The target is a DUF1493 family protein from Pantoea: MCNYSEIEVQAFIRQALPPVITFTLRNITVGEDSPLQDYYEVIDLILLSQKVFEAFNIDAQGFSIEHYTPWIVRGFFARKPAVNLRSALTIDMFVQAAQQGYWPT

The starting binder, a 79-residue minibinder: MSEEEFERKVDEGFERVKEEFEREVRRKGLDVERYRRKFERFRRRSRSRALYRLLIEIAETGSPFLMRQLAELLVPLFQ

Predicted starting complex, target first:
């Protein structure tokens, strides 16, 4: 059932994602529990999910992009922090799905 | 890939997604004719590189997963 290590899945995901470059032109590493929606467009996350599900033979029946979009990115000058009504989509969630063999509904 | 093949694959991707989009509209009990017009307007006005990459992947692989996810993304977008 659990044929894939955490490190293996993380490496695959990080290789499949575009680099995140700050305004100072430095690459940053996206944390495993950070919302990917803060860094990537939803369409790119759809493409990522297909690649991960295929690579690790994950049953994707439970995955729906509607659970993770629309995502509100914190406005720098907003009167208050962004409050998202959707769940974060994280690297850790893909790791867990790879180890379980399916995406939880 | 030639420009002609690129355009053909994007068009094929749109056609496949249109079918799944209309199924999703029906499943949610929404007005199919109204949403069909919204889809065609979206198709005519799209300029997104990310969208085109996704459509080409749909055309090349026929992935039911990708078609479903894009359809599920677009229906709420048009509400």
């Amino acid at each position: 059932m659990c044929n894939y290590s955490e490190i293996e899945v993380q490496a695959f995901i990080r290789q499949a994602l575009p680099p995140v470059i700050t305004f100072t032109l430095r690459n940053i590493t996206v944390g495993e529990d950070s919302p990917l929606q803060d860094y990537y467009e939803v369409i790119d996350l759809i493409l990522l999910s297909q690649k991960v599900f295929e690579a690790f033979n994950i049953d994707a029946q439970g995955f729906s992009i509607e659970h993770y979009t629309p995502w509100i990115v914190r406005g720098f000058f907003a009167r208050k922090p962004a409050v998202n009504l959707r769940s974060a989509l994280t690297i850790d969630m893909f790791v867990q799905a790879a180890q379980q063999g399916y995406w939880p509904t | 890939m030639s420009e002609e093949e690129f355009e053909r694959k994007v068009d094929e991707g749109f056609e496949r997604v249109k079918e799944e989009f209309e199924r999703e509209v029906r499943r949610k009990g929404l007005d199919v004719e109204r949403y069909r017009r919204k889809f065609e307007r979206f198709r005519r006005r799209s300029r997104s590189r990310a969208l085109y990459r996704l459509l080409i992947e749909i055309a090349e692989t026929g992935s039911p997963f990708l078609m479903r996810q894009l359809a599920e993304l677009l229906v709420p977008l048009f509400q």

Every structure here is a computed model, and every binding verdict is read from how those modelled interfaces score, not from an experiment.

## Variant 1: R53→L/E72→Y

Let's talk about R53→L/E72→Y. In the starting design, binder R53 on helix 3 forms a salt bridge with target D44. Binder E72 on helix 4 hydrogen-bonds to target S64 and packs against target E66, although those two acids repel. The pair of mutations is predicted to hurt binding badly, so the start remains the running best. The model no longer places the binder reliably, so there are no new contacts to read. A likely factor is that leucine has no charge to offer D44, but the two mutations aren't separated.

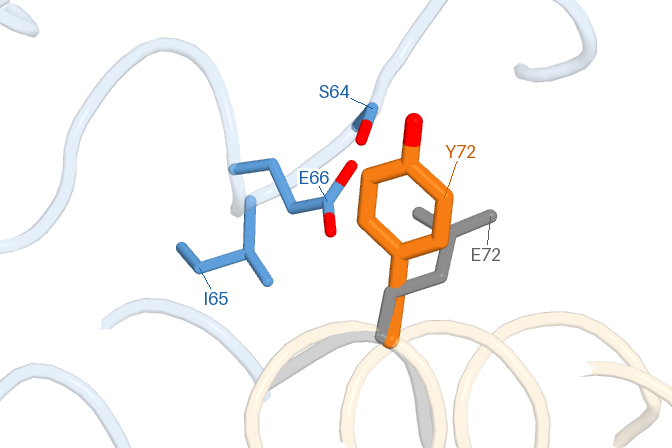
Close-up of E72→Y laid onto the earlier pose, old side chain gray and new one orange, with target residues S64, I65 and E66 in blue. The close-ups each come from a single predicted structure, whose polar contacts are dashed; some don't hold up in repeat predictions, and the text doesn't count them.

## Variant 2: K28→R/F42→Y

Binder K28, on helix 1, makes a salt bridge with target E66. Binder F42, on helix 2, has no steady contact with the target. If K28→R/F42→Y is introduced, the predicted verdict for binding is improvement, and both mutations carry forward into the running best. R28 keeps the salt bridge to E66, and Y42 still touches nothing on the target. Elsewhere, binder E24 no longer sits close to E66, and binder E72 stops packing on it. Relief of that crowding of like charges may contribute, though the gain can't be assigned to either mutation.

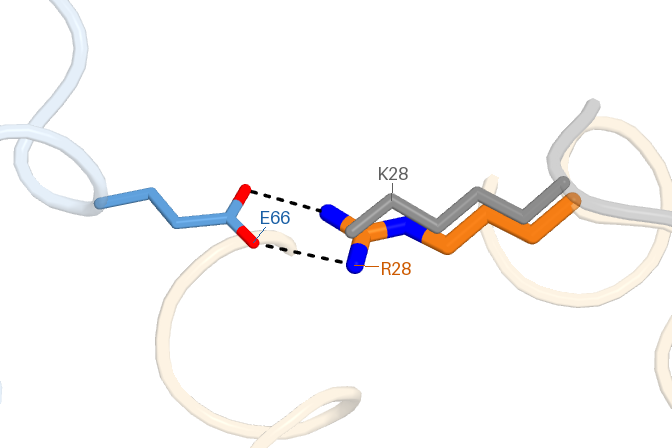
Close-up of K28→R beside target residue E66.

## Variant 3: R28→H/S48→I/L73→I/P76→Y

Four positions change at once. Binder R28 holds the salt bridge to target E66, and loop residue S48 grazes target E41. On helix 4, L73 packs on target V42 and T69, while P76 packs on target E66. Variant R28→H/S48→I/L73→I/P76→Y on the binder; predicted affinity falls far below the running best, which stands. The binder now adopts a different pose: I73 packs on target F23, F76 and F77, Y76 packs on F77, and H28 and I48 have no steady contact. The greasier helix 4 may favor that aromatic patch over the original site.

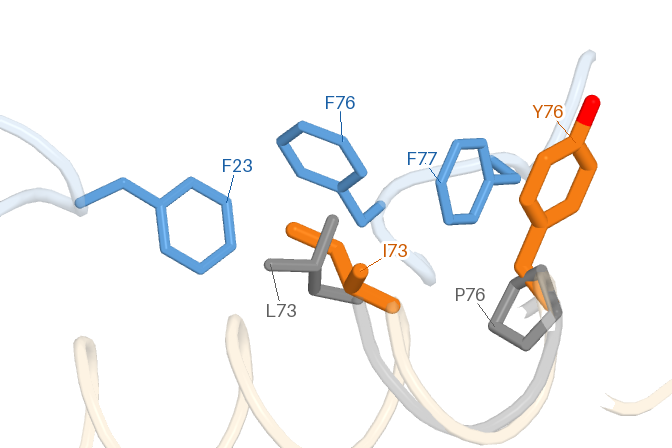
Close-up of L73→I and P76→Y, with the old binder laid onto the new pose and target residues F23, F76 and F77 drawn.

## Variant 4: L51→Y

Let's talk about L51→Y, a single mutation. Binder L51 sits on helix 3 and packs on target I43. The swap is predicted to hurt binding severely, and the running best is unchanged. The model finds no dependable placement for this binder. Tyrosine is bulkier than leucine and carries a polar hydroxyl, so it may simply not fit where leucine meets I43.

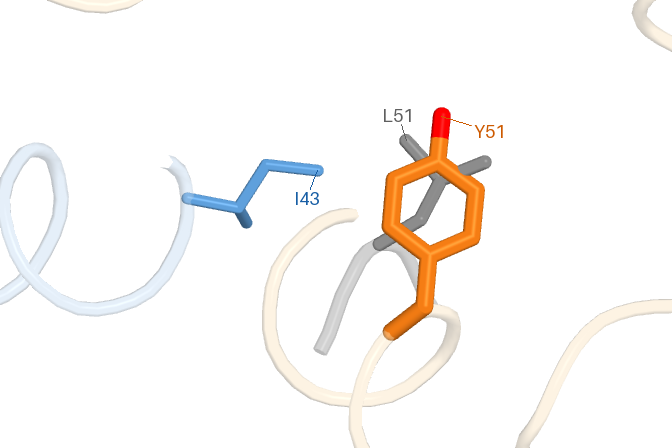
Close-up of L51→Y laid onto the earlier pose, with target residue I43 drawn.

## Variant 5: R53→Q/L54→E/R68→E/L70→A

On helix 3, binder R53 pairs with target D44, and binder L54 packs on target I43, I46 and L47. On helix 4, binder R68 hydrogen-bonds to the backbone of target A60 and F63, and L70 makes only marginal contact with target I46. If R53→Q/L54→E/R68→E/L70→A is introduced, the predicted verdict for binding is strong impairment, and none of the four is kept. No trustworthy pose comes back. Putting a charged glutamate among three greasy target residues is a plausible cause, but the four changes can't be told apart.

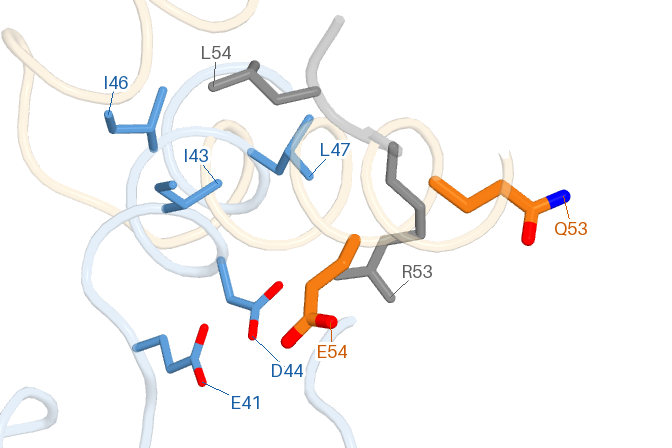
Close-up of R53→Q and L54→E laid onto the earlier pose, with target residues E41, I43, D44, I46 and L47 drawn.

## Variant 6: S63→L

Binder S63 lies in the loop before helix 4 and hydrogen-bonds to target Q50. Variant S63→L on the binder; affinity is predicted to drop far below the running best, which is retained. The modelled complex loses its defined arrangement. Leucine's side chain can't form a hydrogen bond, so the polar partnership with Q50 is probably missed.

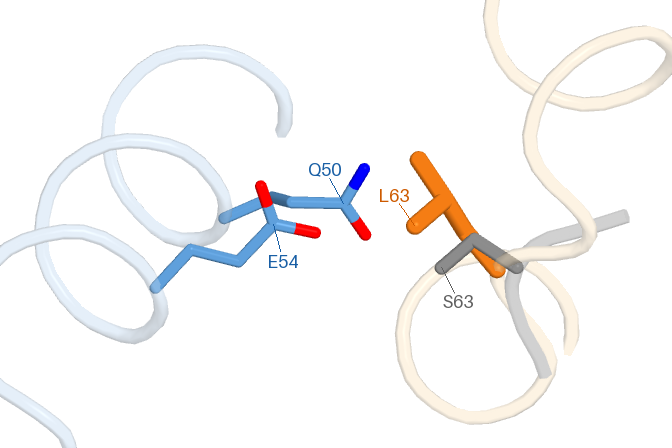
Close-up of S63→L laid onto the earlier pose, with target residues Q50 and E54 drawn.

## Variant 7: L54→F/E57→R/Q69→A/P76→F

Let's talk about L54→F/E57→R/Q69→A/P76→F. Binder L54 packs on target I43, I46 and L47, and one turn further along helix 3, E57 packs on L47. On helix 4, Q69 packs on target I46 and F63 and hydrogen-bonds to the backbone of F63 and I65, while P76 packs on target E66. Together the mutations are predicted to hurt binding greatly, and the running best holds. The model can't settle on a position for the binder. Alanine can't replace glutamine's hydrogen bonds, which may be part of the loss, but nothing here isolates it.

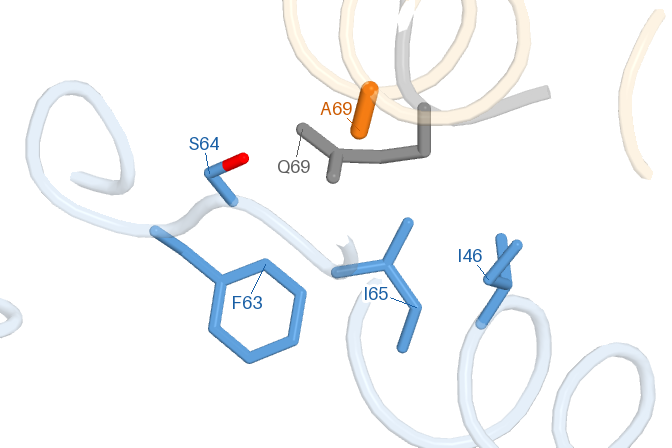
Close-up of Q69→A laid onto the earlier pose, with target residues I46, F63, S64 and I65 drawn.

## Variant 8: A50→L/E57→Y/L66→F/R68→P

Binder A50 packs on target I43 and E57 on target L47, both from helix 3. On helix 4, L66 packs on target I46 and Q50, and R68 hydrogen-bonds to the backbone of target A60 and F63. If A50→L/E57→Y/L66→F/R68→P is introduced, the predicted verdict for binding is heavy impairment, with nothing carried forward. Again the binder has no well-defined place on the target. Proline tends to disrupt helices, so R68→P is a reasonable suspect, though only one of four.

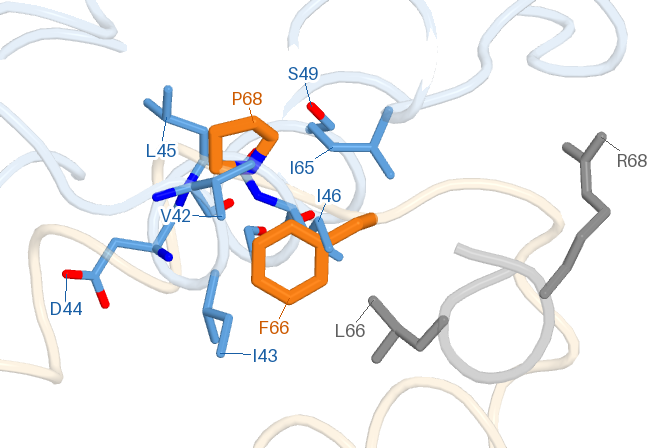
Close-up of L66→F and R68→P laid onto the earlier pose, with target residues including I46, L47, S49 and I65 drawn.

## Variant 9: S48→L

Binder S48 is a loop residue just ahead of helix 3, in slight contact with target E41. Variant S48→L on the binder; predicted affinity is much lower than that of the running best, which continues as it was. The model yields no stable docking. So slight a contact doesn't explain so large a drop; at most, one can note that a small polar side chain has become a larger greasy one.

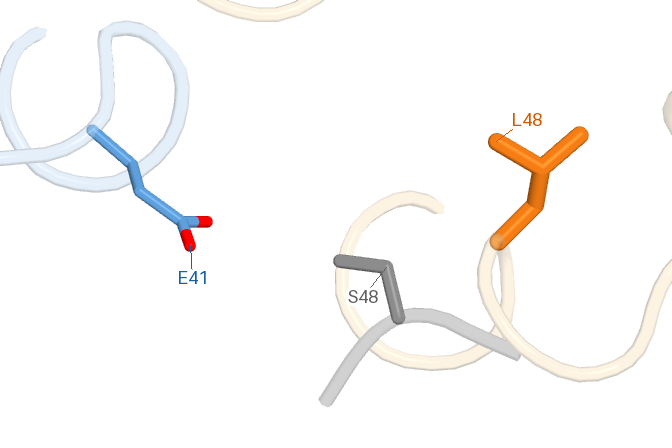
Close-up of S48→L laid onto the earlier pose, with target residue E41 drawn.

## Variant 10: L66→N

Let's talk about L66→N, which tests this helix 4 position alone. Binder L66 packs on target I46 and Q50. The mutation is predicted to hurt binding by a wide margin, and the running best keeps its leucine. No convincing pose emerges. Asparagine is polar and smaller, so it likely gives up the greasy contact with I46.

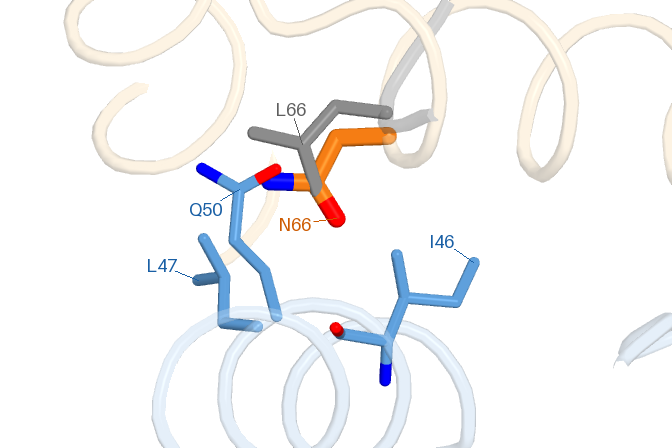
Close-up of L66→N laid onto the earlier pose, with target residues I46, L47 and Q50 drawn.

## Variant 11: E57→R

Binder E57, on helix 3, packs on target L47. If E57→R is introduced, the predicted verdict for binding is marked impairment, and glutamate stays in the running best. Here the new contact can be read: R57 still packs on L47. The listed contacts therefore don't explain the loss. The obvious difference is the reversed charge, but which neighbor would object to it is not shown.

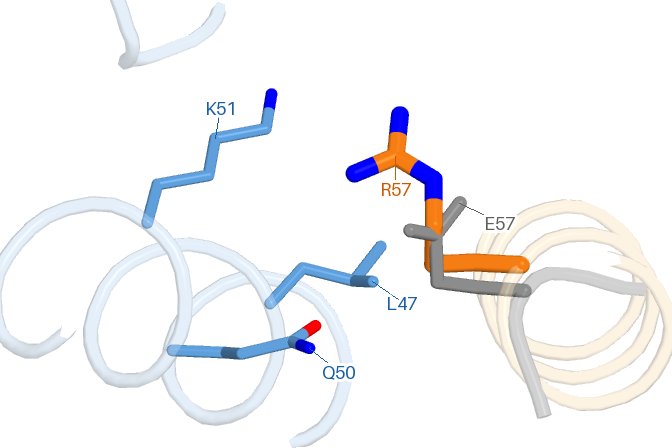
Close-up of E57→R, with target residues L47, Q50 and K51 drawn.

## Variant 12: L54→F/Q69→A

Two mutations seen earlier in a larger set return as a pair. Binder L54 packs on target I43, I46 and L47; binder Q69 packs on target I46 and F63 and hydrogen-bonds to the backbone of F63 and I65. Variant L54→F/Q69→A on the binder; affinity is predicted to be far weaker than the running best, which remains in place. The interface isn't modelled with any certainty. Phenylalanine is bulkier than leucine and alanine lacks glutamine's polar group, so either change could be responsible.

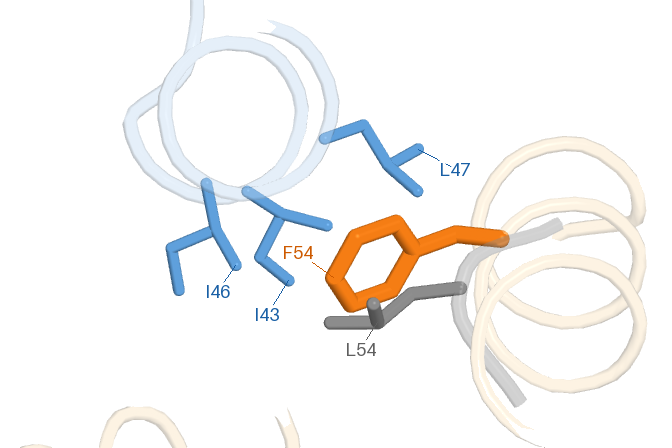
Close-up of L54→F laid onto the earlier pose, with target residues I43, I46 and L47 drawn.

## Variant 13: L73→I

Let's talk about L73→I, now on its own. Binder L73, on helix 4, packs on target V42 and T69. The mutation is predicted to hurt binding substantially, and the running best is not updated. The binder's placement becomes unreliable. Leucine and isoleucine are equally greasy and equal in size, differing only in where they branch. Side-chain shape may matter here, but the contacts don't settle it.

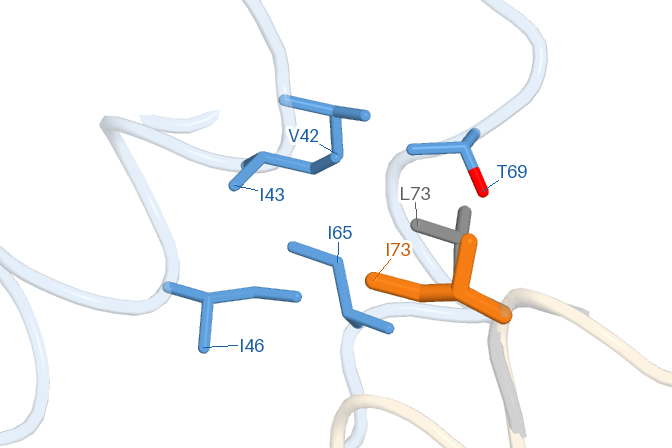
Close-up of L73→I laid onto the earlier pose, with target residues V42, I43, I46, I65 and T69 drawn.

## Variant 14: L66→K/E72→D

Both positions are on helix 4. Binder L66 packs on target I46 and Q50, and binder E72 hydrogen-bonds to target S64. If L66→K/E72→D is introduced, the predicted verdict for binding is severe impairment, and both original residues stay. The model offers no firm pose. A charged lysine is a poor match for greasy I46, which fits the loss, though the shorter acid at 72 could also contribute.

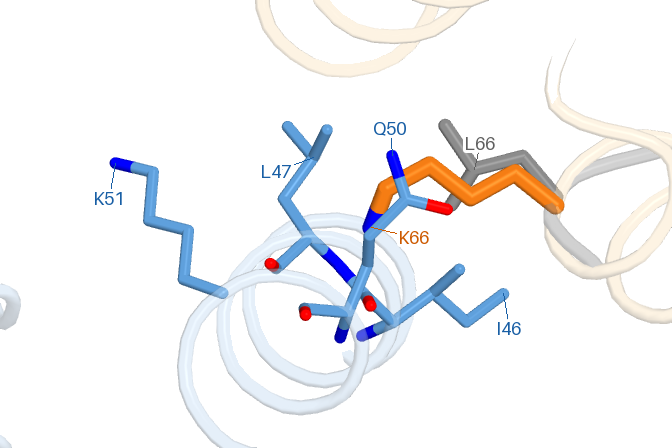
Close-up of L66→K laid onto the earlier pose, with target residues I46, L47, Q50 and K51 drawn.

## Variant 15: R68→H

Binder R68, on helix 4, hydrogen-bonds to the backbone of target A60 and F63. Variant R68→H on the binder; affinity is expected to be far below the running best, so arginine is kept. The pose shifts, and H68 makes no steady contact with the target. Histidine is shorter than arginine and may not reach those backbone groups.

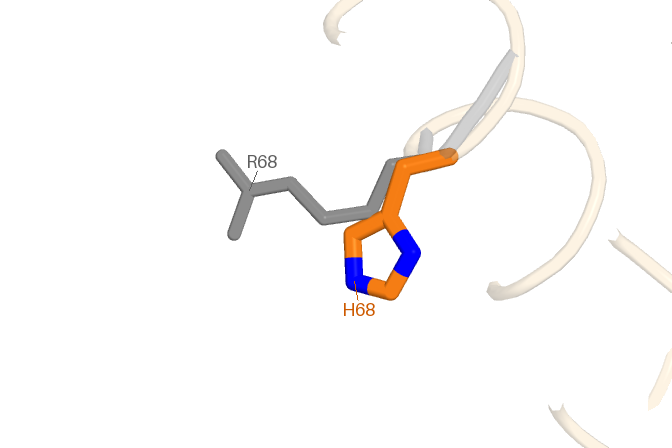
Close-up of R68→H, with the old binder laid onto the new pose and no target residue near enough to draw.

## Variant 16: M67→I

Let's talk about M67→I. Binder M67 is on helix 4 but has no steady contact with the target. The mutation is predicted to help binding, and I67 joins the running best. I67 doesn't touch the target steadily either, so the contacts leave the gain unexplained. An effect within the binder itself is possible, but not shown.

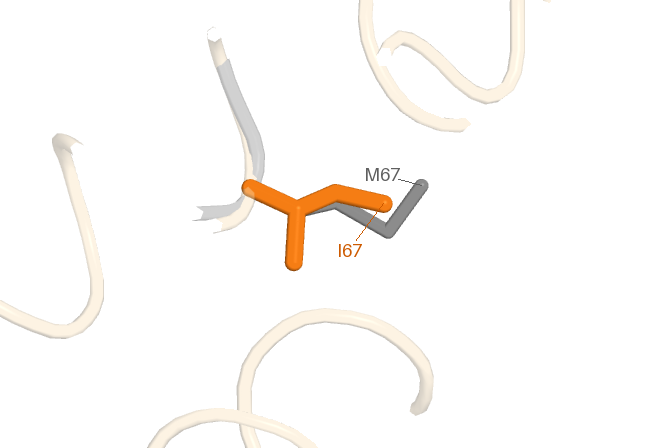
Close-up of M67→I, with no target residue near enough to draw.

## Variant 17: R16→L/A50→S/E72→K/P76→S

Binder R16, on helix 1, has no steady target contact, and A50 packs on target I43. On helix 4, E72 hydrogen-bonds to target S64 but lies close to the like-charged E66, and P76 packs on E66. If R16→L/A50→S/E72→K/P76→S is introduced, the predicted verdict for binding is improvement, and all four enter the running best. S50 still packs on I43 and adds hydrogen bonds to target E41 and D44. K72 and S76 pack on E66, L16 touches nothing steadily, and R68 loses its hydrogen bond to the backbone of F63. Replacing a repelling acid with lysine beside E66 plausibly helps, but no single mutation can claim the gain.

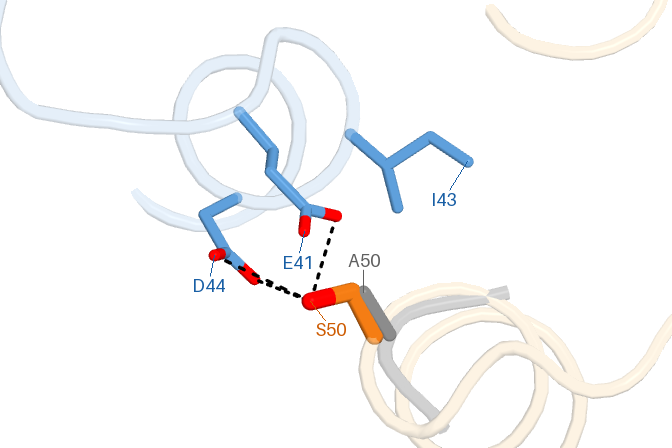
Close-up of A50→S, with target residues E41, I43 and D44 drawn.

## Variant 18: S50→A/F65→R/Q69→A/F78→L

Binder S50 hydrogen-bonds to target E41 and D44 and packs on I43. Binder F65 packs on target S49, Q50, F53, A60 and F63. Binder Q69 packs on target I46 and F63 and hydrogen-bonds to the backbone of F63 and I65, while F78 has no steady contact. Variant S50→A/F65→R/Q69→A/F78→L on the binder; predicted affinity is far lower than the running best, which is left intact. No dependable pose results. Trading an aromatic ring for a charged arginine at 65 may cost much of the packing, but the set doesn't isolate it.

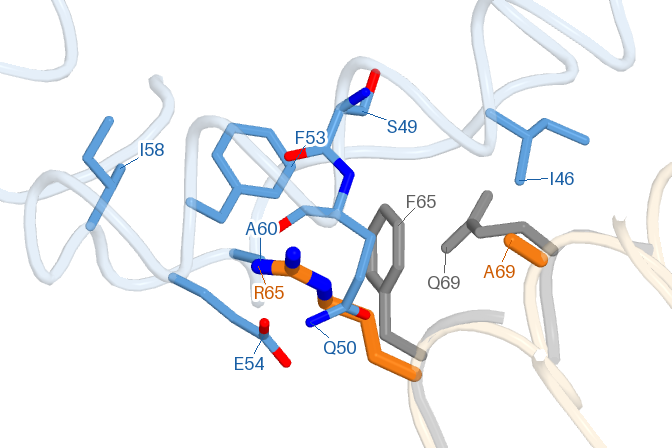
Close-up of F65→R and Q69→A laid onto the earlier pose, with target residues including I46, Q50, F53 and A60 drawn.

## The overall best

Variant 17 finishes as the overall best, predicted to bind far better than the start. It carries R16→L, K28→R, F42→Y, A50→S, M67→I, E72→K and P76→S: MSEEEFERKVDEGFELVKEEFEREVRRRGLDVERYRRKFERYRRRSRSRSLYRLLIEIAETGSPFLIRQLAKLLVSLFQ

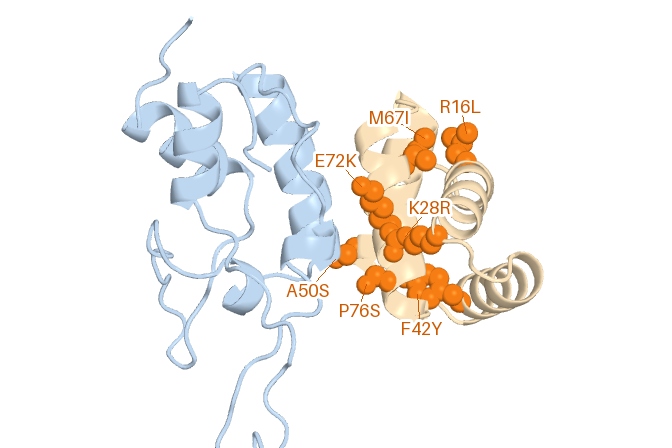
The whole final complex, target pale blue and binder pale orange, with the side chains that differ from the start as orange spheres.

## What this target wants from a binder

The predictions favor a greasy core with charged and polar contacts around it. Binder L51, L54, L66 and L73 cover target V42, I43, I46 and L47. Keep them leucine: L51→Y, L66→N and L73→I each fail alone in the model, while changes at 54 fail only in company. F65 suits its mixed, partly aromatic surroundings, though its one replacement was also tested in company.

Around that core, target D44 and E66 favor positive partners. R53 and R28 supply them, and K72 beside E66 appears in the best design where an acid stood before. Avoid adding acids near E66.

Keep S63 polar for target Q50, and keep S48 small and polar, though the reason there is unclear. Serine at 50 looks favorable, but its benefit isn't isolated. Q69 is best left alone, since every set that removes it does badly. Leave E57 too: arginine fails there even with its packing intact. R68→H also fails alone, yet the best design lacks R68's earlier hydrogen bond, so that residue's role remains open.